# Mutational analysis of a nanobody against a Kluyveromyces TPR protein

Target sequence: MNKFEEFKAKGNNCFKQGQYNEAVECYKEAIKQDPTNPVGYSNCAMALIKLDNFDSASQMCKRGLFYVNDTNDANKKIAEKLKWRLDVCTENMKDGLIPVEIFEVDKLPEQYRDL

Starting nanobody: QVQLVESGGGLVQAGDSLRLSCAASGRDISRYPMGWFRQALGKEREFVAVIGGIDLIAYYTDSVKGRFTISRDNAKNTVYLQMNSLKPEDTAVYYCARGYGTSLRFYPEEYNYAYWGQGTQVTVSS

The target is the Hsp90-associated TPR repeat-containing protein of Kluyveromyces, or possibly one domain of it. All structures and outcomes described here are computational predictions, untested by experiment. Residues are numbered sequentially along each chain, without an antibody numbering scheme.

The starting nanobody meets a helical surface through its CDR3 loop. Binder Tyr100 and Tyr111 cover a largely hydrophobic patch formed by target Phe15, Met46, Ile49, Lys50 and Val88. Binder Phe106 and Asn112 lie against target Trp84, while binder Arg105 pairs with target Glu80. Each mutant is built on and compared with the best design so far, called the reference.

## CDR3 and its flanks along the Trp84 helix

Ser103Arg replaces a binder serine that only grazes target Trp84. The mutation is predicted to improve binding, and the mutant becomes the reference. Arg103 forms a backbone hydrogen bond with Trp84 and a salt bridge with target Asp87. The pose shifts, so that binder Thr102 gains packing and a backbone hydrogen bond with target Glu91, and binder Arg105 reaches Trp84. The benefit may owe more to this reseating of the loop than to the charge pair itself.

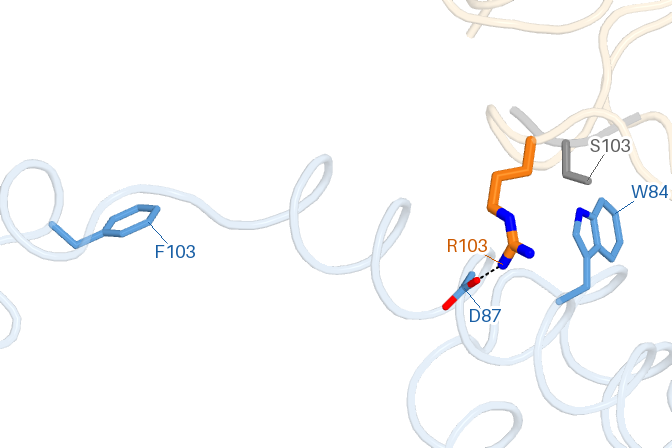
Ser103Arg with target Trp84, Asp87 and Phe103, showing the old side chain in gray, the new one in orange and target residues in blue. Throughout, dashed lines are the polar contacts of just the one model drawn; some don't hold up in repeat predictions, and the text doesn't count them.

Binder Tyr113, in marginal contact with target Lys50, is altered by Tyr113Asp. The mutant is far inferior by the score and is discarded. It cannot be placed reliably on the target, perhaps because the tyrosine supports the loop's conformation.

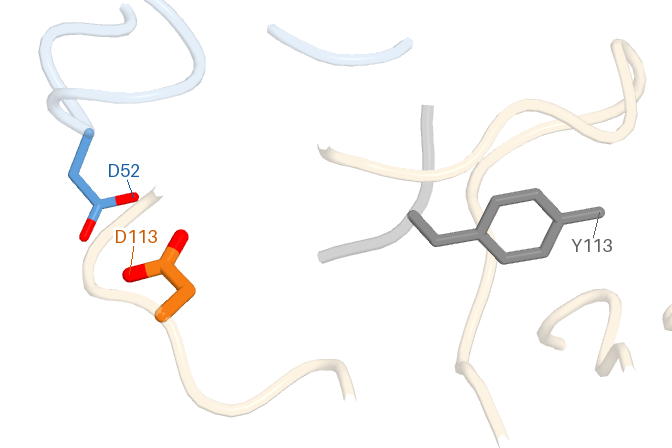
Tyr113Asp laid onto the reference pose, with target Asp52.

Gly99Leu and Glu110Asp together change two binder residues that lack stable target contacts. The pair is predicted to improve binding greatly, and both are carried forward. Leu99 rests against target Trp84, whereas Asp110 only brushes target Lys50. Additional hydrophobic cover for the indole ring is a plausible cause, although neither mutation is tested alone.

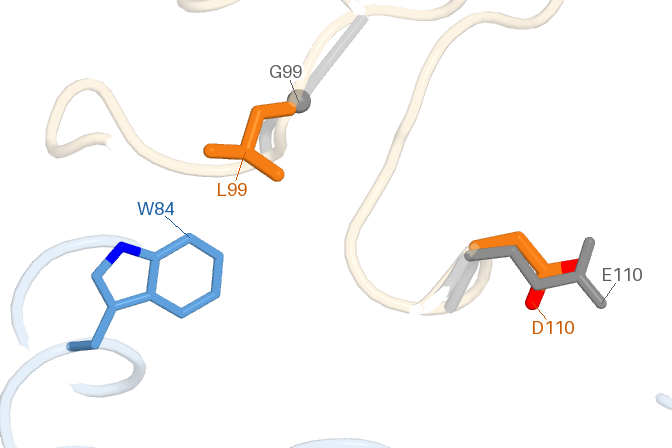
Gly99Leu and Glu110Asp with target Trp84.

Leu104Pro affects another binder position with no lasting target contact. By the score this mutant is markedly inferior, so Leu104 stays. The proline also makes no steady contact, but the pose moves and target Glu80 loses both its salt bridge to binder Arg105 and its packing with binder Phe106. Proline's restricted backbone probably displaces these neighbours.

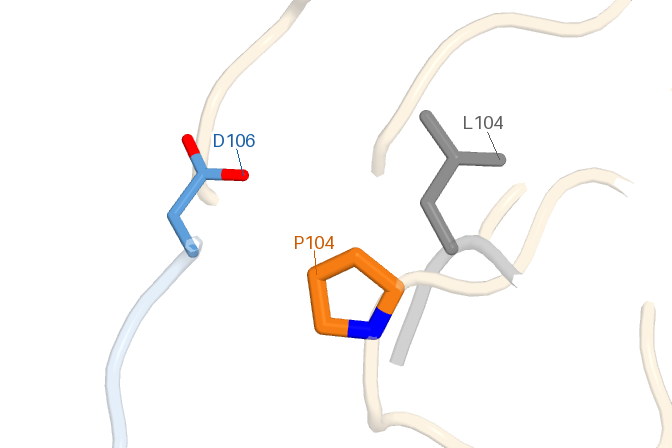
Leu104Pro with target Asp106, the old binder laid onto the new pose.

Gly101Ala adds a methyl group where the binder lightly touches target Trp84, Val88 and Glu91. It is predicted to impair binding severely and is not retained. No dependable pose emerges, suggesting that the loop needs either glycine's small size or its unusual backbone freedom here.

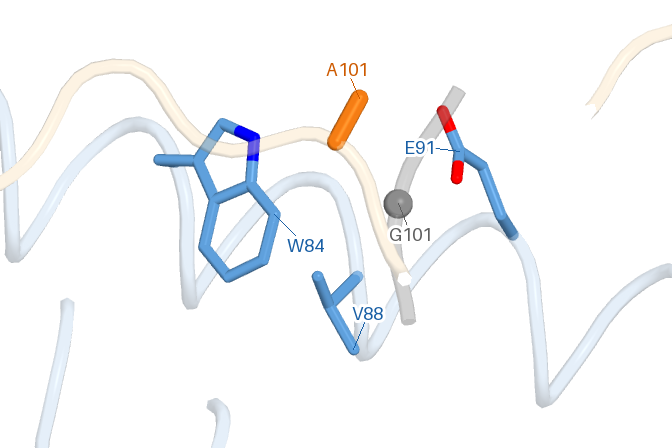
Gly101Ala laid onto the reference pose, with target Trp84, Val88 and Glu91.

In Tyr107Pro, the original binder tyrosine has no consistent target partner. The mutant is far inferior by the score, and the reference stands. Pro107 gains no partner, and in the shifted pose binder Arg103 loses its packing against target Trp84, as does binder Phe106 against target Glu80 and Lys81. Backbone distortion is again the likely cause.

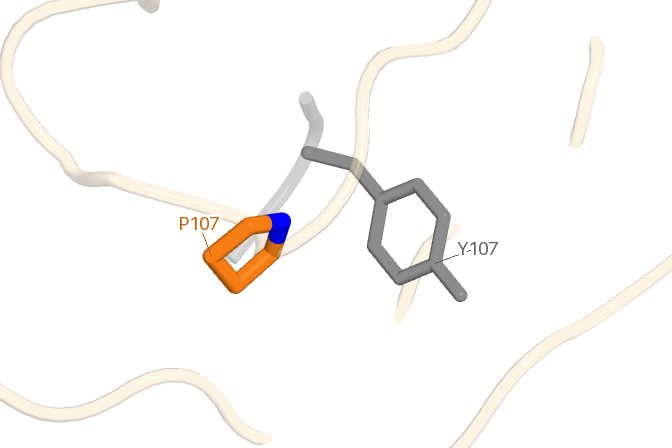
Tyr107Pro, with the old binder laid onto the new pose and no target residue near enough to draw.

## The charged rim and the Met46 patch

Met34Ile, at a CDR1 position without steady target contact, accompanies Arg105Gly, which removes a side chain that packs against target Glu80 and Trp84 and forms a salt bridge with the former. Predicted binding is essentially unchanged, and neither mutation is adopted. Ile34 remains out of contact and Gly105 merely skims Trp84. The salt bridge thus appears dispensable, unless Met34Ile compensates for its loss.

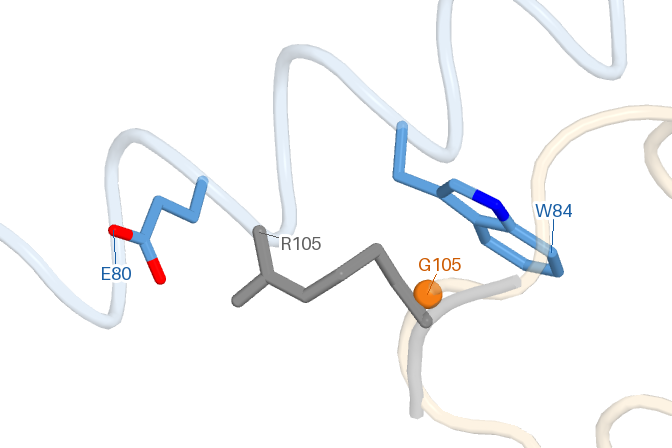
Arg105Gly with target Glu80 and Trp84.

Tyr100Phe and Tyr111Arg alter both binder tyrosines on the hydrophobic patch. Tyr100 lies against target Met46, Ile49, Lys50 and Val88, while Tyr111 covers target Phe15 and Met46 and makes a backbone hydrogen bond with Lys50. The combination is predicted to impair binding strongly and is rejected. Phe100 preserves its predecessor's contacts. Arg111 keeps Phe15 and the hydrogen bond, but loses Met46 and approaches target Arg85. Lost packing and repulsion between the arginines may explain the result, though a contribution from Tyr100Phe cannot be excluded.

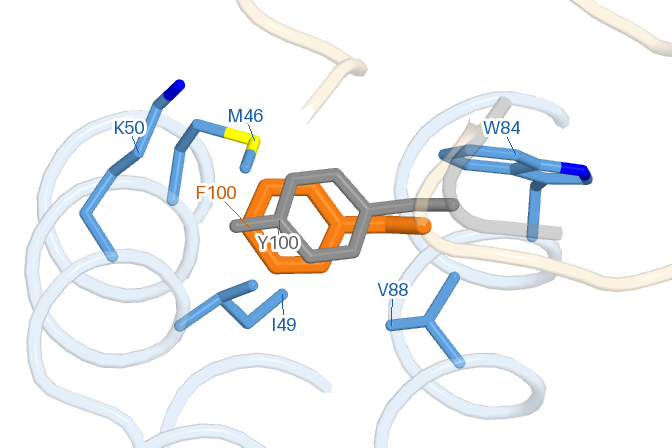
Tyr100Phe with target Met46, Ile49, Lys50, Trp84 and Val88.

Arg103His exchanges the binder arginine that pairs with target Asp87 and meets target Trp84 through packing and a backbone hydrogen bond. The two designs are comparable by the score, so arginine remains. His103 retains only the hydrogen bond, implying that backbone placement matters more here than the salt bridge.

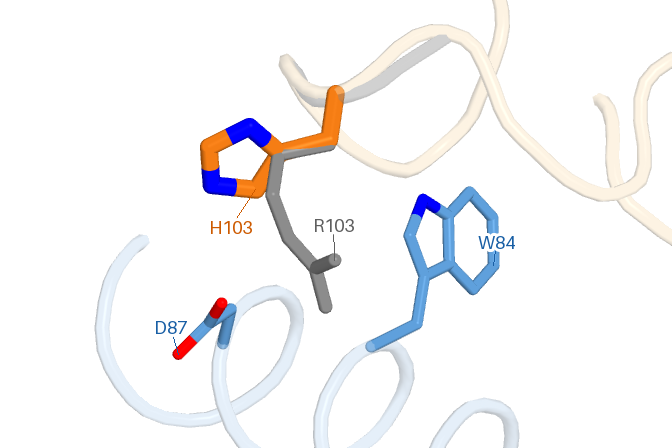
Arg103His with target Trp84 and Asp87, the old binder laid onto the new pose.

Tyr111Leu puts an aliphatic side chain where the binder tyrosine engages target Phe15, Met46 and Lys50. It is predicted to impair binding greatly and is dropped. The complex has no well-defined pose. Hydrophobicity alone seems insufficient, presumably because leucine lacks the reach and flat face of the ring.

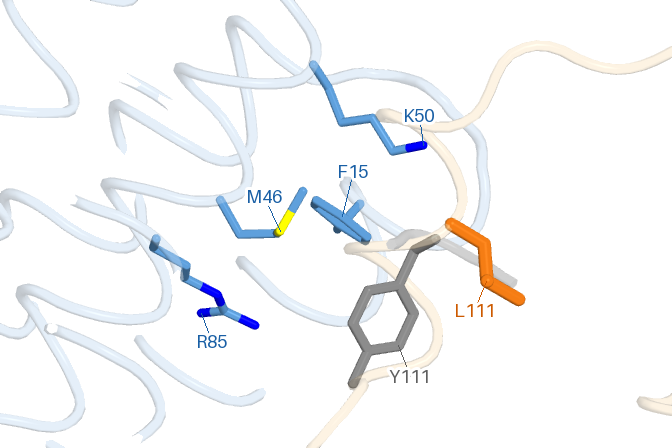
Tyr111Leu laid onto the reference pose, with target Phe15, Met46, Lys50 and Arg85.

## The periphery of CDR3

Pro108Glu replaces a binder proline that makes no stable contact with the target. The mutant is superior by the score and becomes the reference. Glu108 likewise finds no partner, and binder Thr102 loses its backbone hydrogen bond to target Glu91. The contacts do not explain the gain, which might reflect altered loop flexibility.

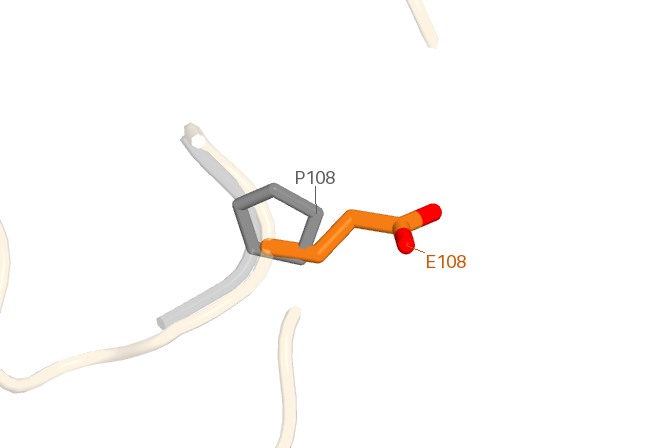
Pro108Glu, with no target residue near enough to draw.

Tyr113Trp enlarges the binder ring that sits just within reach of target Lys50. Far inferior by the score, this mutant is set aside. Its placement is uncertain, as with aspartate, which suggests that this position depends on tyrosine's particular size and shape.

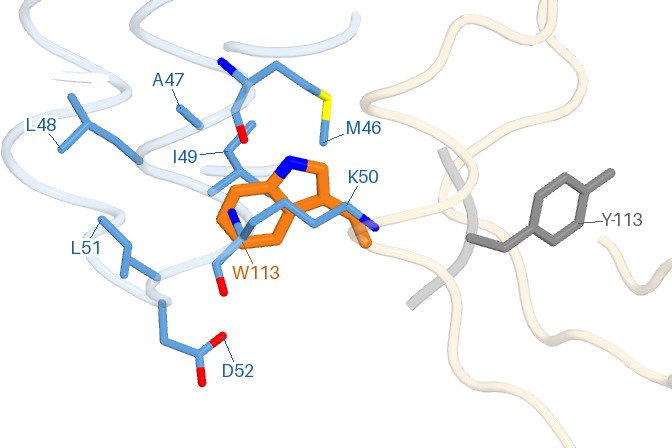
Tyr113Trp laid onto the reference pose, with target residues Met46 through Asp52.

## The target helix from Lys77 to Asp95

Leu99Trp and Arg103Asp change two binder residues that rest on target Trp84, with Arg103 also supplying its backbone hydrogen bond and the salt bridge to target Asp87. Together they are predicted to impair binding severely, and neither is kept. No reliable pose is obtained. Crowding by Trp99 and repulsion between Asp103 and Asp87 are both possible, but cannot be separated.

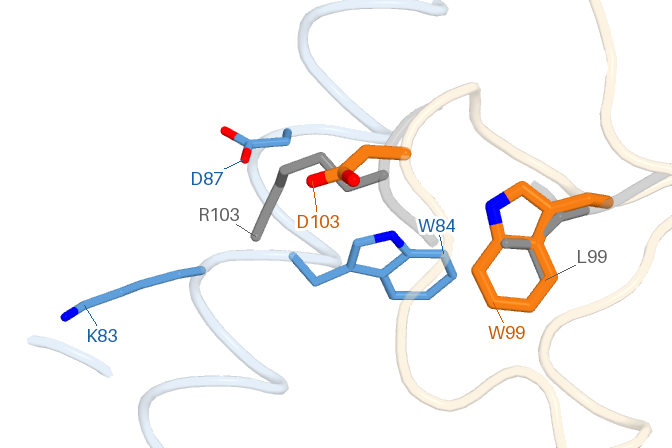
Arg103Asp and Leu99Trp with target Lys83, Trp84 and Asp87.

Arg103Phe substitutes a nonpolar ring for the same arginine beside target Trp84 and Asp87. The mutant is greatly inferior by the score, leaving the reference unchanged, and it yields no convincing pose. Since histidine is tolerated, the difficulty is probably the lack of polarity next to Asp87 rather than the loss of positive charge.

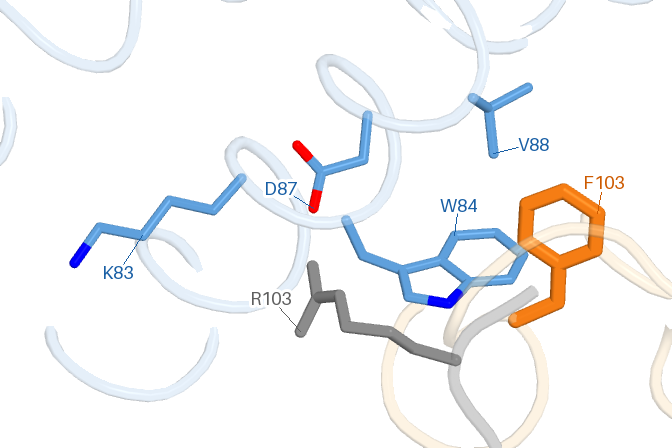
Arg103Phe laid onto the reference pose, with target Lys83, Trp84, Asp87 and Val88.

Gly101Phe returns to the binder glycine that skirts target Trp84, Val88 and Glu91. This mutation is predicted to impair binding strongly, so glycine is retained. Phe101 packs against all of these residues and target Asp87, but binder Arg103 loses its packing with Trp84. Considered alongside Gly101Ala, the result suggests that added contacts cannot replace the close fit or conformation that glycine permits.

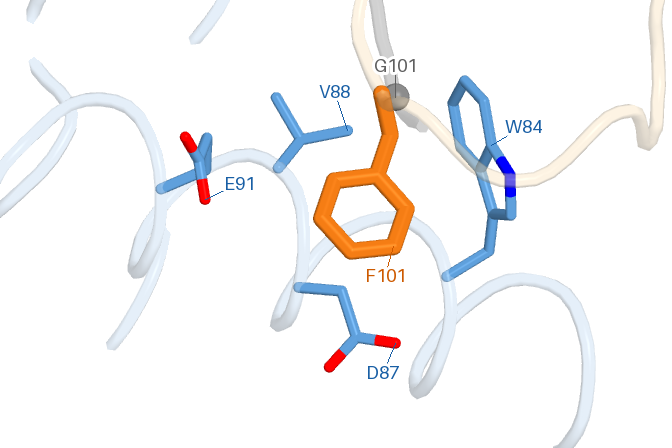
Gly101Phe with target Trp84, Asp87, Val88 and Glu91.

Phe106Asp removes the binder ring lying across target Glu80, Lys81 and Trp84. The mutant is inferior by the score and is not adopted. Asp106 keeps only a glancing contact with Lys81. Elsewhere, binder Arg98 and Tyr100 gain hydrogen bonds to target Asn92, and binder Thr102 recovers its backbone bond to target Glu91. These apparently do not offset the lost aromatic packing and the introduction of an acid near Glu80.

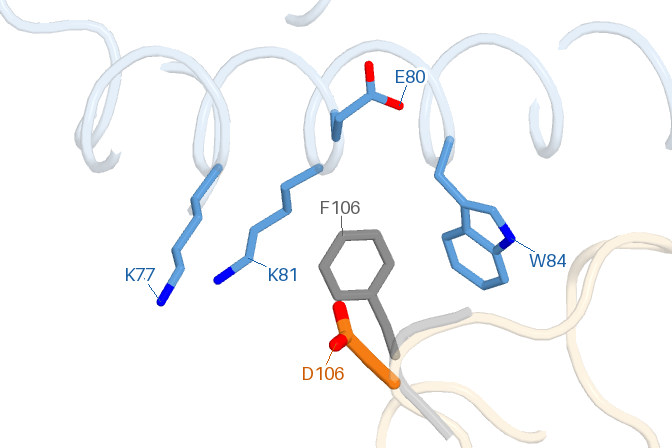
Phe106Asp with target Lys77, Glu80, Lys81 and Trp84.

Arg105Asp and Asn112Asp alter two binder neighbours of target Trp84, the first of which also pairs with target Glu80. They are predicted to impair binding greatly and are discarded. The mutant has no trustworthy pose. Because glycine at position 105 is tolerated alongside Met34Ile, repulsion from Glu80 or a charge placed against Trp84 seems a likelier cause than the missing salt bridge.

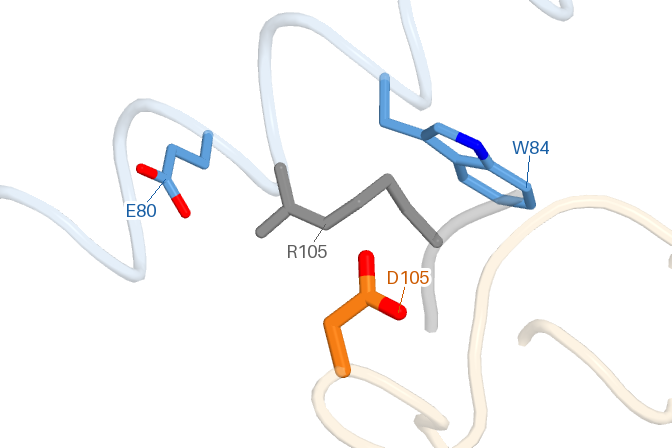
Arg105Asp laid onto the reference pose, with target Glu80 and Trp84.

Arg31Lys changes a CDR1 residue with no steady target contact, while Thr102Asn changes a binder residue that packs against and hydrogen-bonds to target Glu91. By the score the double mutant is inferior, and the reference is kept. Lys31 forms a salt bridge with Glu91, but Asn102 scarcely reaches it. The new ion pair may be worth less than the threonine's fit, although the individual effects are unresolved.

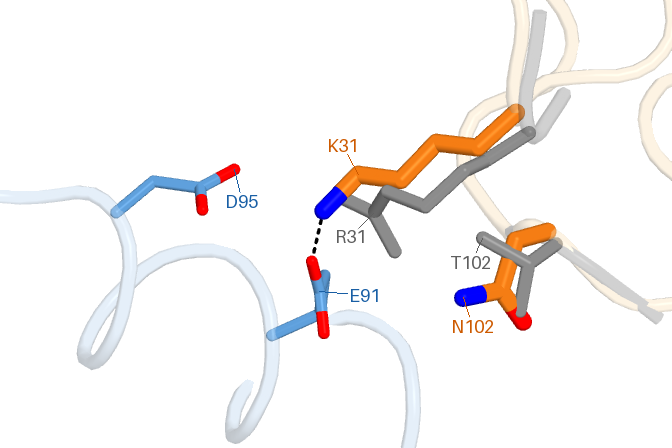
Arg31Lys and Thr102Asn with target Glu91 and Asp95.

## The interface as a whole

The best design carries Gly99Leu, Ser103Arg, Pro108Glu and Glu110Asp. It is far superior to the starting nanobody by the score, and its interface is predicted with confidence.

Final nanobody: QVQLVESGGGLVQAGDSLRLSCAASGRDISRYPMGWFRQALGKEREFVAVIGGIDLIAYYTDSVKGRFTISRDNAKNTVYLQMNSLKPEDTAVYYCARLYGTRLRFYEEDYNYAYWGQGTQVTVSS

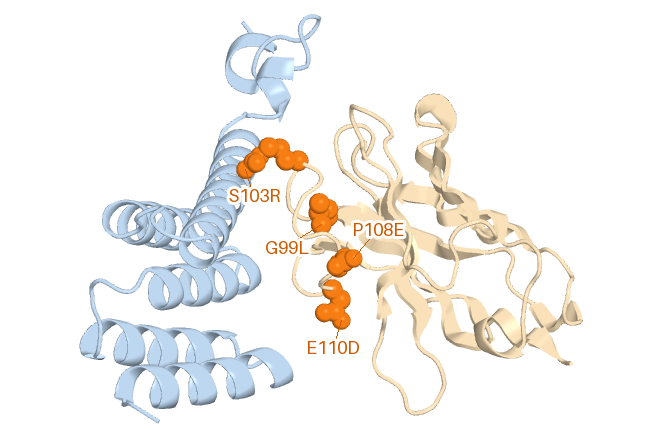
The final complex, with the target in pale blue, the binder in pale orange and side chains that differ from the start as orange spheres.

The predictions favor a CDR3 that surrounds target Trp84, here with binder Leu99, Tyr100, Arg103, Arg105, Phe106 and Asn112. Aromatic side chains at binder positions 100 and 111 cover the Met46 patch, with the clearer evidence for Tyr111, and a ring is preferred to an acid at 106. Position 103 suits a sizeable polar residue, arginine or histidine, that maintains the backbone hydrogen bond to Trp84, while Thr102 fits against target Glu91. Individual salt bridges appear less important than this packing and backbone arrangement.

The predictions also favor keeping binder Gly101, Leu104, Tyr107 and Tyr113, despite their sparse contacts, and glutamate over proline at 108. They argue against proline at 104 or 107, a side chain at 101, a nonpolar ring at 103, and new charges beside like-charged target residues such as Glu80, Arg85 and Asp87.